Student: The target is a YhbY family RNA-binding protein from a Candidatus Bathyarchaeota archaeon: MKKRTVRKTRRSQTGVEKPAVRIGKKGATDSVMKEIFKHLDKEETVKVKILRTALVDEGAENIAHKVAAATGAKIVQIRGHTFTLYLPKTAKKVFIRRSAE

The starting design is a 125-residue nanobody: EVQLVESGGGLVQPGGSLRLSCAASGFTFSFYAMSWVRQAPGKGLEWIGRIFLGDITSYNPSLKSLVTISRDNSKNTLYLQMNSLRAEDTATYYCARIRVSYSYYYNYLEDLDYWGQGTTVTVSS

Structure prediction before any mutation:
């Protein structure tokens, strides 16, 4: 019998966050991507759970890669069937970069 | 091979408008967030903005009123619409692809893995 300690919070300085978005059997659809972005835009980070039905043809890392590419967010963590993305509201640093190697 | 080719630059008068295009090839365009960057003569790179899935955009706050980024996935083309141009908008304009990376550090300019060669916009009387 599984017991979950659920804390319903927005991302905070000290809180433990439960996944805000779930990816189900349809995969990382356009609507799921928009939902992910809404969380990134408000809170700069989002924890995403990949349901087992989404893992039939793809691994969790591949799904996280696709979502990061589509949103331009960084992958901070992949743990089991969850991943965490980061996209800051401001990027103040100027960094001169040559083209890709 | 990933290629990005900008076009549409040129001479424009102050107050004018210009639309730049970026033709993409060698990757699945619709799967990637894309960015515009500019570099004024003798200055560093300045991030303009980006577009990703669902045509959601975000912009450098200092340029937000002057620019609009759009894309046409059926043509693999990224656009930058610029309005009310001023002499200070004279620059080489680059399109770039946002790379996937694993880090808690984020820099809008550092995370661009492929760049076009640029198109030059000159705003002058």
């Amino acid at each position: 019998m599984k017991k979950r300690t659920v804390r319903k919070t927005r991302r905070s300085q000290t809180g433990v966050e439960k996944p805000a978005v779930r990816i189900g059997k349809k995969g990382a659809t356009d609507s799921v991507m928009k939902e992910i972005f809404k969380h990134l835009d408000k809170e700069e980070t989002v924890k995403v759970k990949i349901l087992r039905t989404a893992l039939v043809d793809e691994g969790a890392e591949n799904i996280a890669h696709k979502v990061a590419a589509a949103t331009g967010a960084k992958i901070v963590q992949i743990r089991g069937h969850t991943f965490t993305l980061y996209l800051p509201k401001t990027a103040k640093k100027v960094f001169i970069r040559r083209s890709a190697e | 091979e990933v290629q990005l080719v900008e076009s549409g630059g040129g001479l424009v008068q102050p107050g004018g408008s210009l639309r730049l295009s970026c033709a993409a090839s060698g990757f699945t365009f619709s799967f990637y967030a894309m960015s515009w960057v500019r570099q004024a003569p003798g200055k560093g790179l300045e991030w303009i903005g980006r577009i990703f899935l669902g045509d959601i955009t975000s912009y450098n706050p200092s340029l937000k009123s002057l620019v609009t980024i759009s894309r046409d996935n059926s043509k693999n083309t990224l656009y930058l619409q610029m309005n009310s141009l001023r002499a200070e908008d004279t620059a080489t304009y680059y399109c770039a692809r946002i790379r996937v990376s694993y880090s808690y550090y984020y820099n809008y300019l550092e995370d661009l893995d492929y760049w076009g060669q640029g198109t030059t916009v000159t705003v002058s009387s």

How does it sit?

Tutor: Numbering sequentially along each chain, not by an antibody scheme, its CDR1 and CDR2 loops rest against target helices around Phe37 and Ala69. CDR3 follows the target strand containing Lys74 and Ile75, and reaches the loop around Phe95. These structures and all binding outcomes are computed predictions, not measurements. Each mutant is compared with the reference, the best design so far.

Student: Binder Ser101 hydrogen-bonds to target Lys74 and the Ile75 backbone, while binder Asp111 forms a salt bridge with Lys74. Does changing serine 101 to glycine and aspartate 111 to glutamate compromise predicted recognition?

Tutor: Yes, it is compromised, and no reliable pose emerges. Glycine may loosen the loop, or the longer glutamate may misplace its charge, but neither change is isolated.

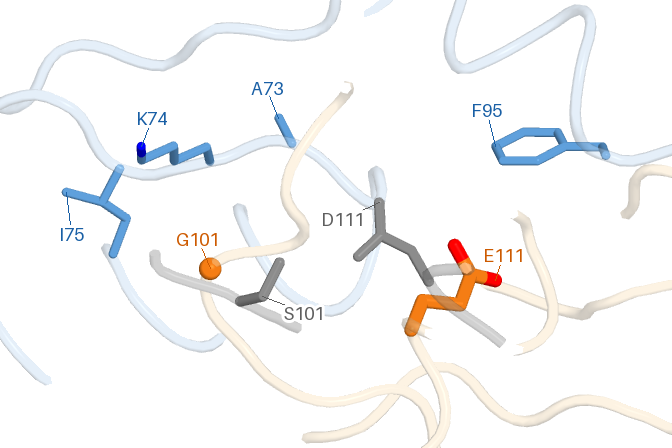
Serine 101 to glycine and aspartate 111 to glutamate, with old side chains gray, new ones orange, and target residues, including Lys74 and Ile75, blue. Throughout, dashed lines are the polar contacts of just the one model drawn; only those that persist from model to model count as bonds in the text.

Student: Binder Tyr104 lies against target Val76. Does tyrosine 104 to phenylalanine weaken or strengthen modelled binding?

Tutor: Neither; it's about steady, so the reference keeps tyrosine. The new contacts are uncertain, but the hydroxyl seems to contribute little.

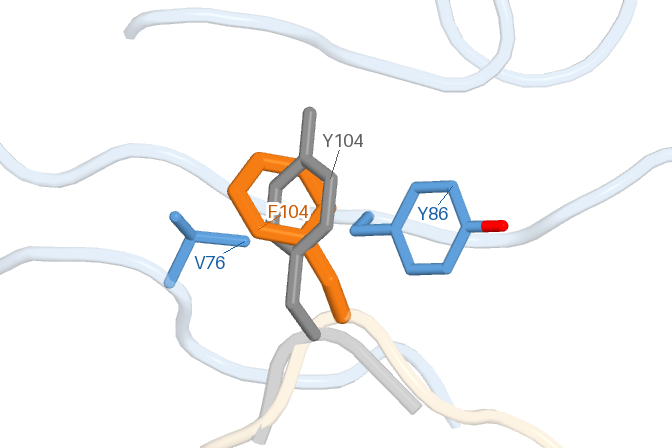
Tyrosine 104 to phenylalanine, beside target Val76 and Tyr86.

Student: Binder Tyr106 hydrogen-bonds to the target's Gly72 backbone and touches its Lys74, Leu87 and Pro88. What is the expected affinity change for tyrosine 106 to valine?

Tutor: A decrease. There is no dependable pose, but valine lacks the hydroxyl and probably cannot span the surface the ring covers.

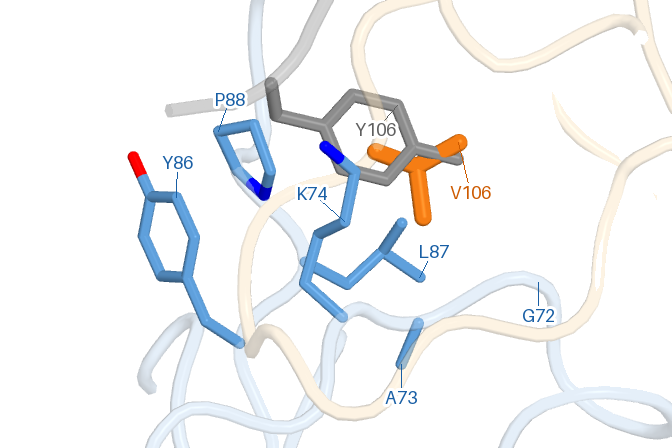
Tyrosine 106 to valine, overlaid on the reference pose near target Gly72, Leu87 and Pro88.

Student: In CDR2, Arg50 leans on target Leu87. Is predicted binding enhanced by arginine 50 to glutamate?

Tutor: No, diminished. Shortening the side chain could cost that packing, and reversing the charge may matter too, though the mutant's placement is unresolved.

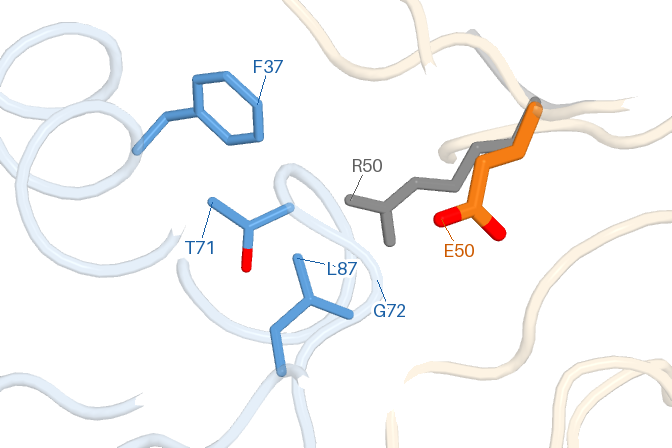
Arginine 50 to glutamate, overlaid on the reference pose near target Phe37 and Leu87.

Student: Binder Ser101 bonds to target Lys74 and Ile75, while binder Glu110 only grazes target Phe95 and Arg97. Does serine 101 to methionine with glutamate 110 to glutamine compromise recognition?

Tutor: Yes, the prediction is poorer, with no trustworthy pose. Added bulk at 101 or lost charge near target Arg97 could each be responsible.

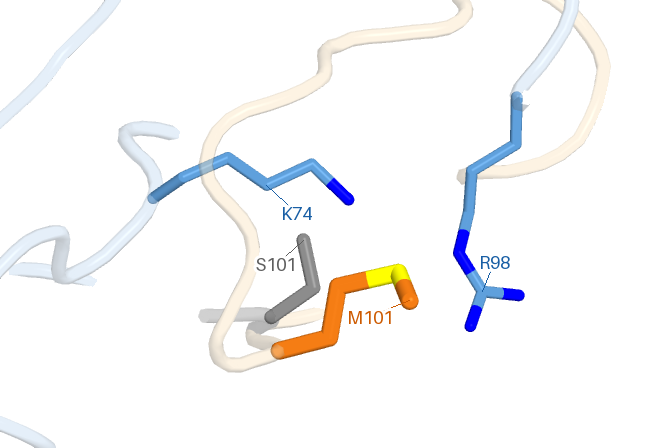
Serine 101 to methionine, with target Lys74 and Arg98.

Student: In CDR1, Phe31 hardly reaches target Ala69 and Ala70. Does phenylalanine 31 to alanine weaken or strengthen predicted binding?

Tutor: It strengthens it, and this mutant becomes the reference. Binder Ala31 makes a backbone hydrogen bond with target Ala70. Removing a large, underused ring plausibly lets the main chain settle against the helix.

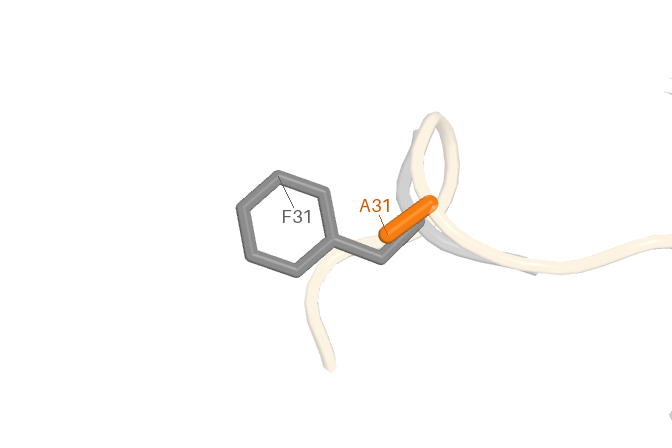
Phenylalanine 31 to alanine, with no target residue near enough to draw.

Student: What is the expected affinity change for serine 101 to phenylalanine alone, given serine's bonds to target Lys74 and Ile75?

Tutor: A large decrease. No convincing pose results, but I would infer that where two backbones approach closely enough to bond, a bulky ring has little room.

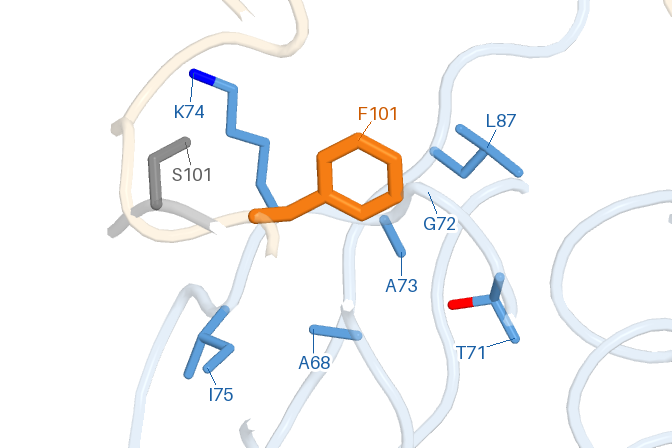
Serine 101 to phenylalanine, overlaid on the reference pose near target Lys74 and Ile75.

Student: Binder Tyr105 hydrogen-bonds through its backbone to target Lys74. Is modelled binding enhanced by tyrosine 105 to serine?

Tutor: No, greatly diminished, and the pose is uncertain. That contact doesn't explain the loss, since serine has the same backbone. Perhaps the ring supports the shape of CDR3.

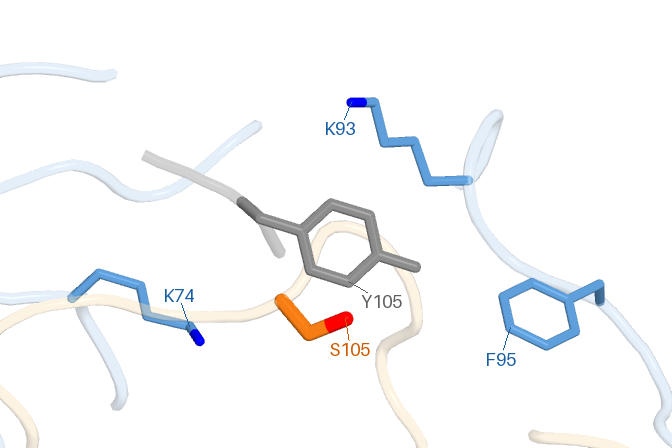
Tyrosine 105 to serine, overlaid on the reference pose near target Lys74, Lys93 and Phe95.

Student: In the reference, Tyr102 hydrogen-bonds to target Glu61 and His65 and rests against His65 and Ile75. Binder Ser103 pairs backbones with Ile75. Does tyrosine 102 to tryptophan with serine 103 to glycine compromise recognition?

Tutor: No, predicted recognition improves, and both changes enter the reference. Trp102 gives up tyrosine's hydrogen bonds but covers target Ile75, Val76, Gln77 and Ile78. Gly103 keeps the backbone bond, and binder Tyr106 gains packing against target Gly72. The broader ring may suit this largely nonpolar stretch, with glycine easing the fit, but the credit cannot be divided.

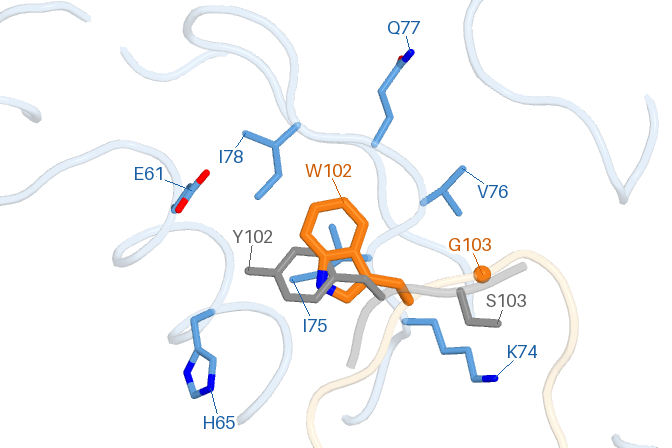
Tyrosine 102 to tryptophan and serine 103 to glycine, with target Glu61, His65 and Lys74 through Ile78.

Student: Binder Val100 nestles against target His65, Ala68 and Ala69. Does valine 100 to alanine weaken or strengthen computed binding?

Tutor: It weakens it sharply, leaving no reliable pose. Valine's branches probably fill space against the helix that alanine leaves empty.

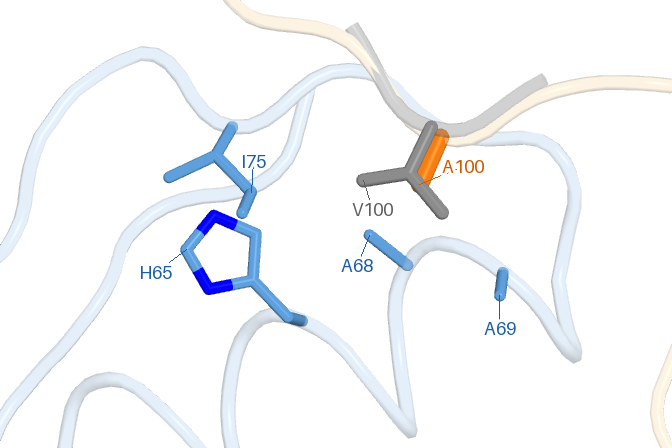
Valine 100 to alanine, facing target His65, Ala68 and Ala69.

Student: Binder Ala33 shares a backbone hydrogen bond with target Ala69. What is the expected affinity change for alanine 33 to leucine?

Tutor: A large decrease. Its contacts cannot be assigned with confidence, but leucine may crowd the helix and push the backbones apart.

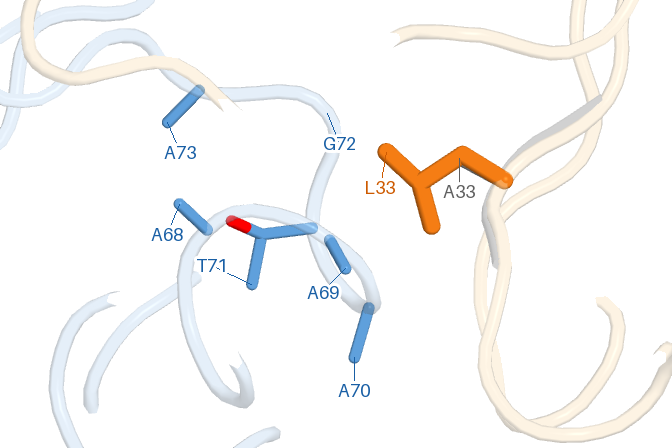
Alanine 33 to leucine, overlaid on the reference pose near target Ala68 through Ala73.

Student: Binder Tyr104 touches target Val76, and binder Tyr105 bonds through its backbone to target Lys74. Is predicted binding enhanced by tyrosine 104 to histidine with tyrosine 105 to phenylalanine?

Tutor: No, much diminished, without a settled pose. Polar histidine may suit Val76 less than tyrosine or phenylalanine does, or the hydroxyl at 105 may matter, as serine cannot place one so far out. The pair leaves both possibilities open.

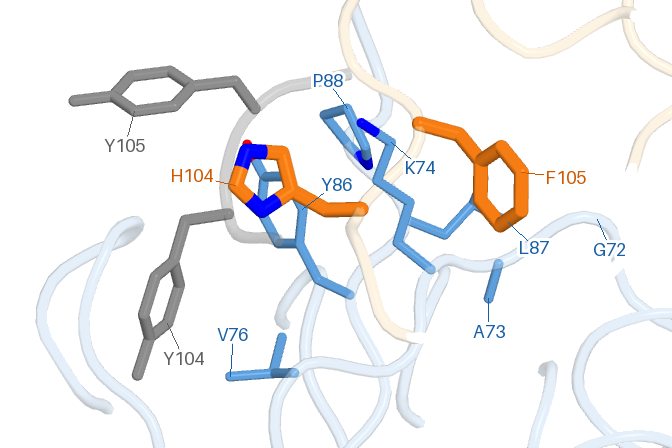
Tyrosine 104 to histidine and tyrosine 105 to phenylalanine, overlaid on the reference pose near target Lys74, Val76 and Tyr86.

Student: Binder Ala31 and Ser101 make backbone bonds to target Ala70 and Ile75, respectively. Does alanine 31 to glutamate with serine 101 to isoleucine compromise recognition?

Tutor: Yes, predicted recognition is severely compromised, and the geometry is unclear. Crowding at 101 would agree with the methionine and phenylalanine mutants, although glutamate may contribute.

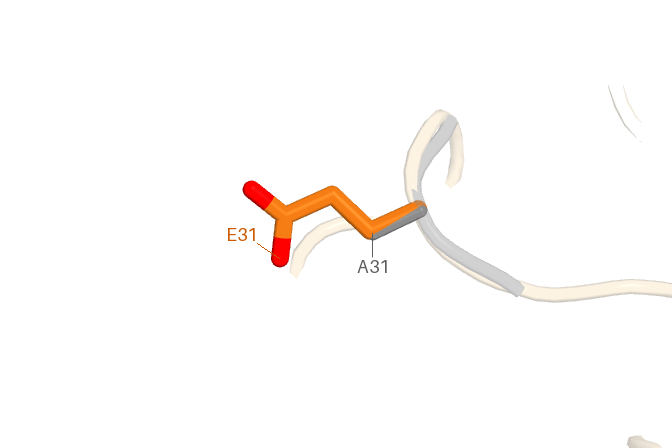
Alanine 31 to glutamate, overlaid on the reference pose, with no target residue near enough to draw.

Student: In CDR2, Phe52 contacts target Phe37 and Thr71. Does phenylalanine 52 to valine weaken or strengthen modelled binding?

Tutor: It strengthens it greatly, making this the reference. Valine keeps both contacts, binder Leu53 now also reaches Phe37 and Thr71, and binder Asp55 gains a salt bridge with target Lys34. Binder Tyr106 loses its packing against target Gly72. The smaller side chain seemingly lets the rest of CDR2 sit closer.

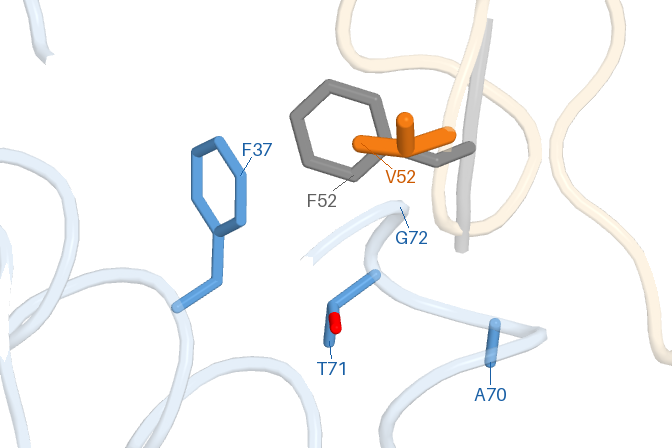
Phenylalanine 52 to valine, beside target Phe37 and Thr71.

Student: Binder Tyr32 rests on target Ala69. What is the expected affinity change for tyrosine 32 to isoleucine?

Tutor: A large decrease. Isoleucine only brushes Ala69, binder Ala31 loses its backbone bond, and binder Leu53 loses target Lys34 and Phe37. Binder Tyr104 and Tyr106 gain contacts with target Tyr86 and Gly72, respectively, without making up the loss. The ring may help seat both CDR1 and CDR2.

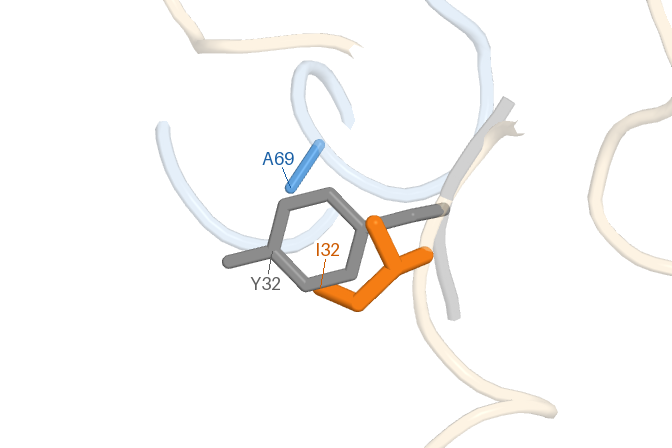
Tyrosine 32 to isoleucine, next to target Ala69.

Student: Binder Leu53 touches target Met33, Lys34, Phe37, Ala70 and Thr71, with a backbone bond to Ala70. Binder Gly103 pairs backbones with target Ile75. Is predicted binding enhanced by leucine 53 to tryptophan with glycine 103 to isoleucine?

Tutor: No, greatly diminished, and the binder shifts. Trp53 loses Thr71 and the backbone bond, Ile103 finds no stable contact, and binder Asp55 loses its salt bridge. Either larger side chain could be prying the surfaces apart.

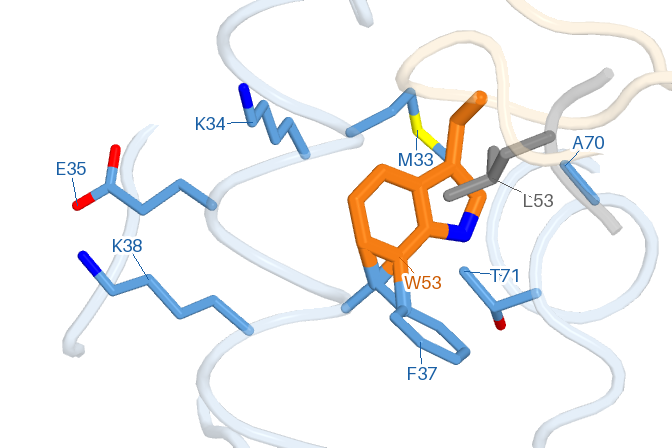
Leucine 53 to tryptophan, among target Met33, Lys34, Phe37 and Ala70.

Student: Which design ranks highest overall?

Tutor: The one combining phenylalanine 31 to alanine, phenylalanine 52 to valine, tyrosine 102 to tryptophan and serine 103 to glycine. Its predicted binding is far better than the start's, and its interface is modelled with confidence.

Its sequence is: EVQLVESGGGLVQPGGSLRLSCAASGFTFSAYAMSWVRQAPGKGLEWIGRIVLGDITSYNPSLKSLVTISRDNSKNTLYLQMNSLRAEDTATYYCARIRVSWGYYYNYLEDLDYWGQGTTVTVSS

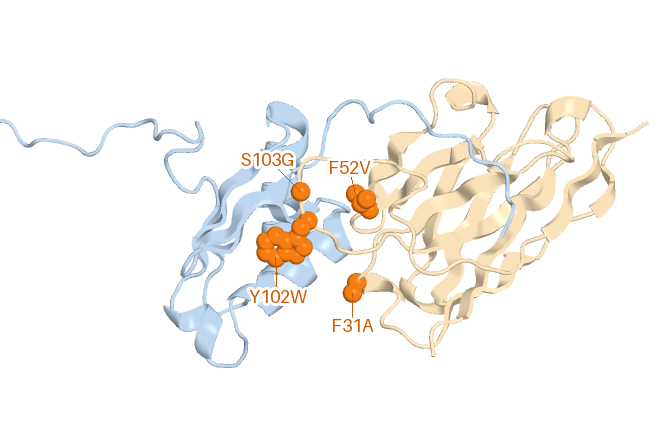
The whole final complex, with the target pale blue, the binder pale orange and side chains that differ from the start as orange spheres.

Student: So what does this target want from a binder?

Tutor: The predictions favor close backbone contact with target Ala69, Ala70 and Ile75, surrounded by well-fitted packing. Against the helices, that means alanine at binder positions 31 and 33, tyrosine at 32, valine at 52 and 100, and probably leucine at 53. Along the strand, they favor serine at 101, tryptophan and glycine together at 102 and 103, tyrosine or phenylalanine at 104, and tyrosine at 105 and 106. Binder Arg50 is worth keeping. Binder Asp55, Glu110 and Asp111 pair with target Lys34, Arg97 and Lys74, respectively, though no mutant isolates those bridges.

The predictions argue against bulk at binder positions 31, 33, 52 and 101, against enlarging 53 and 103 together, and against trimming the side chains at 32, 100, 105 or 106.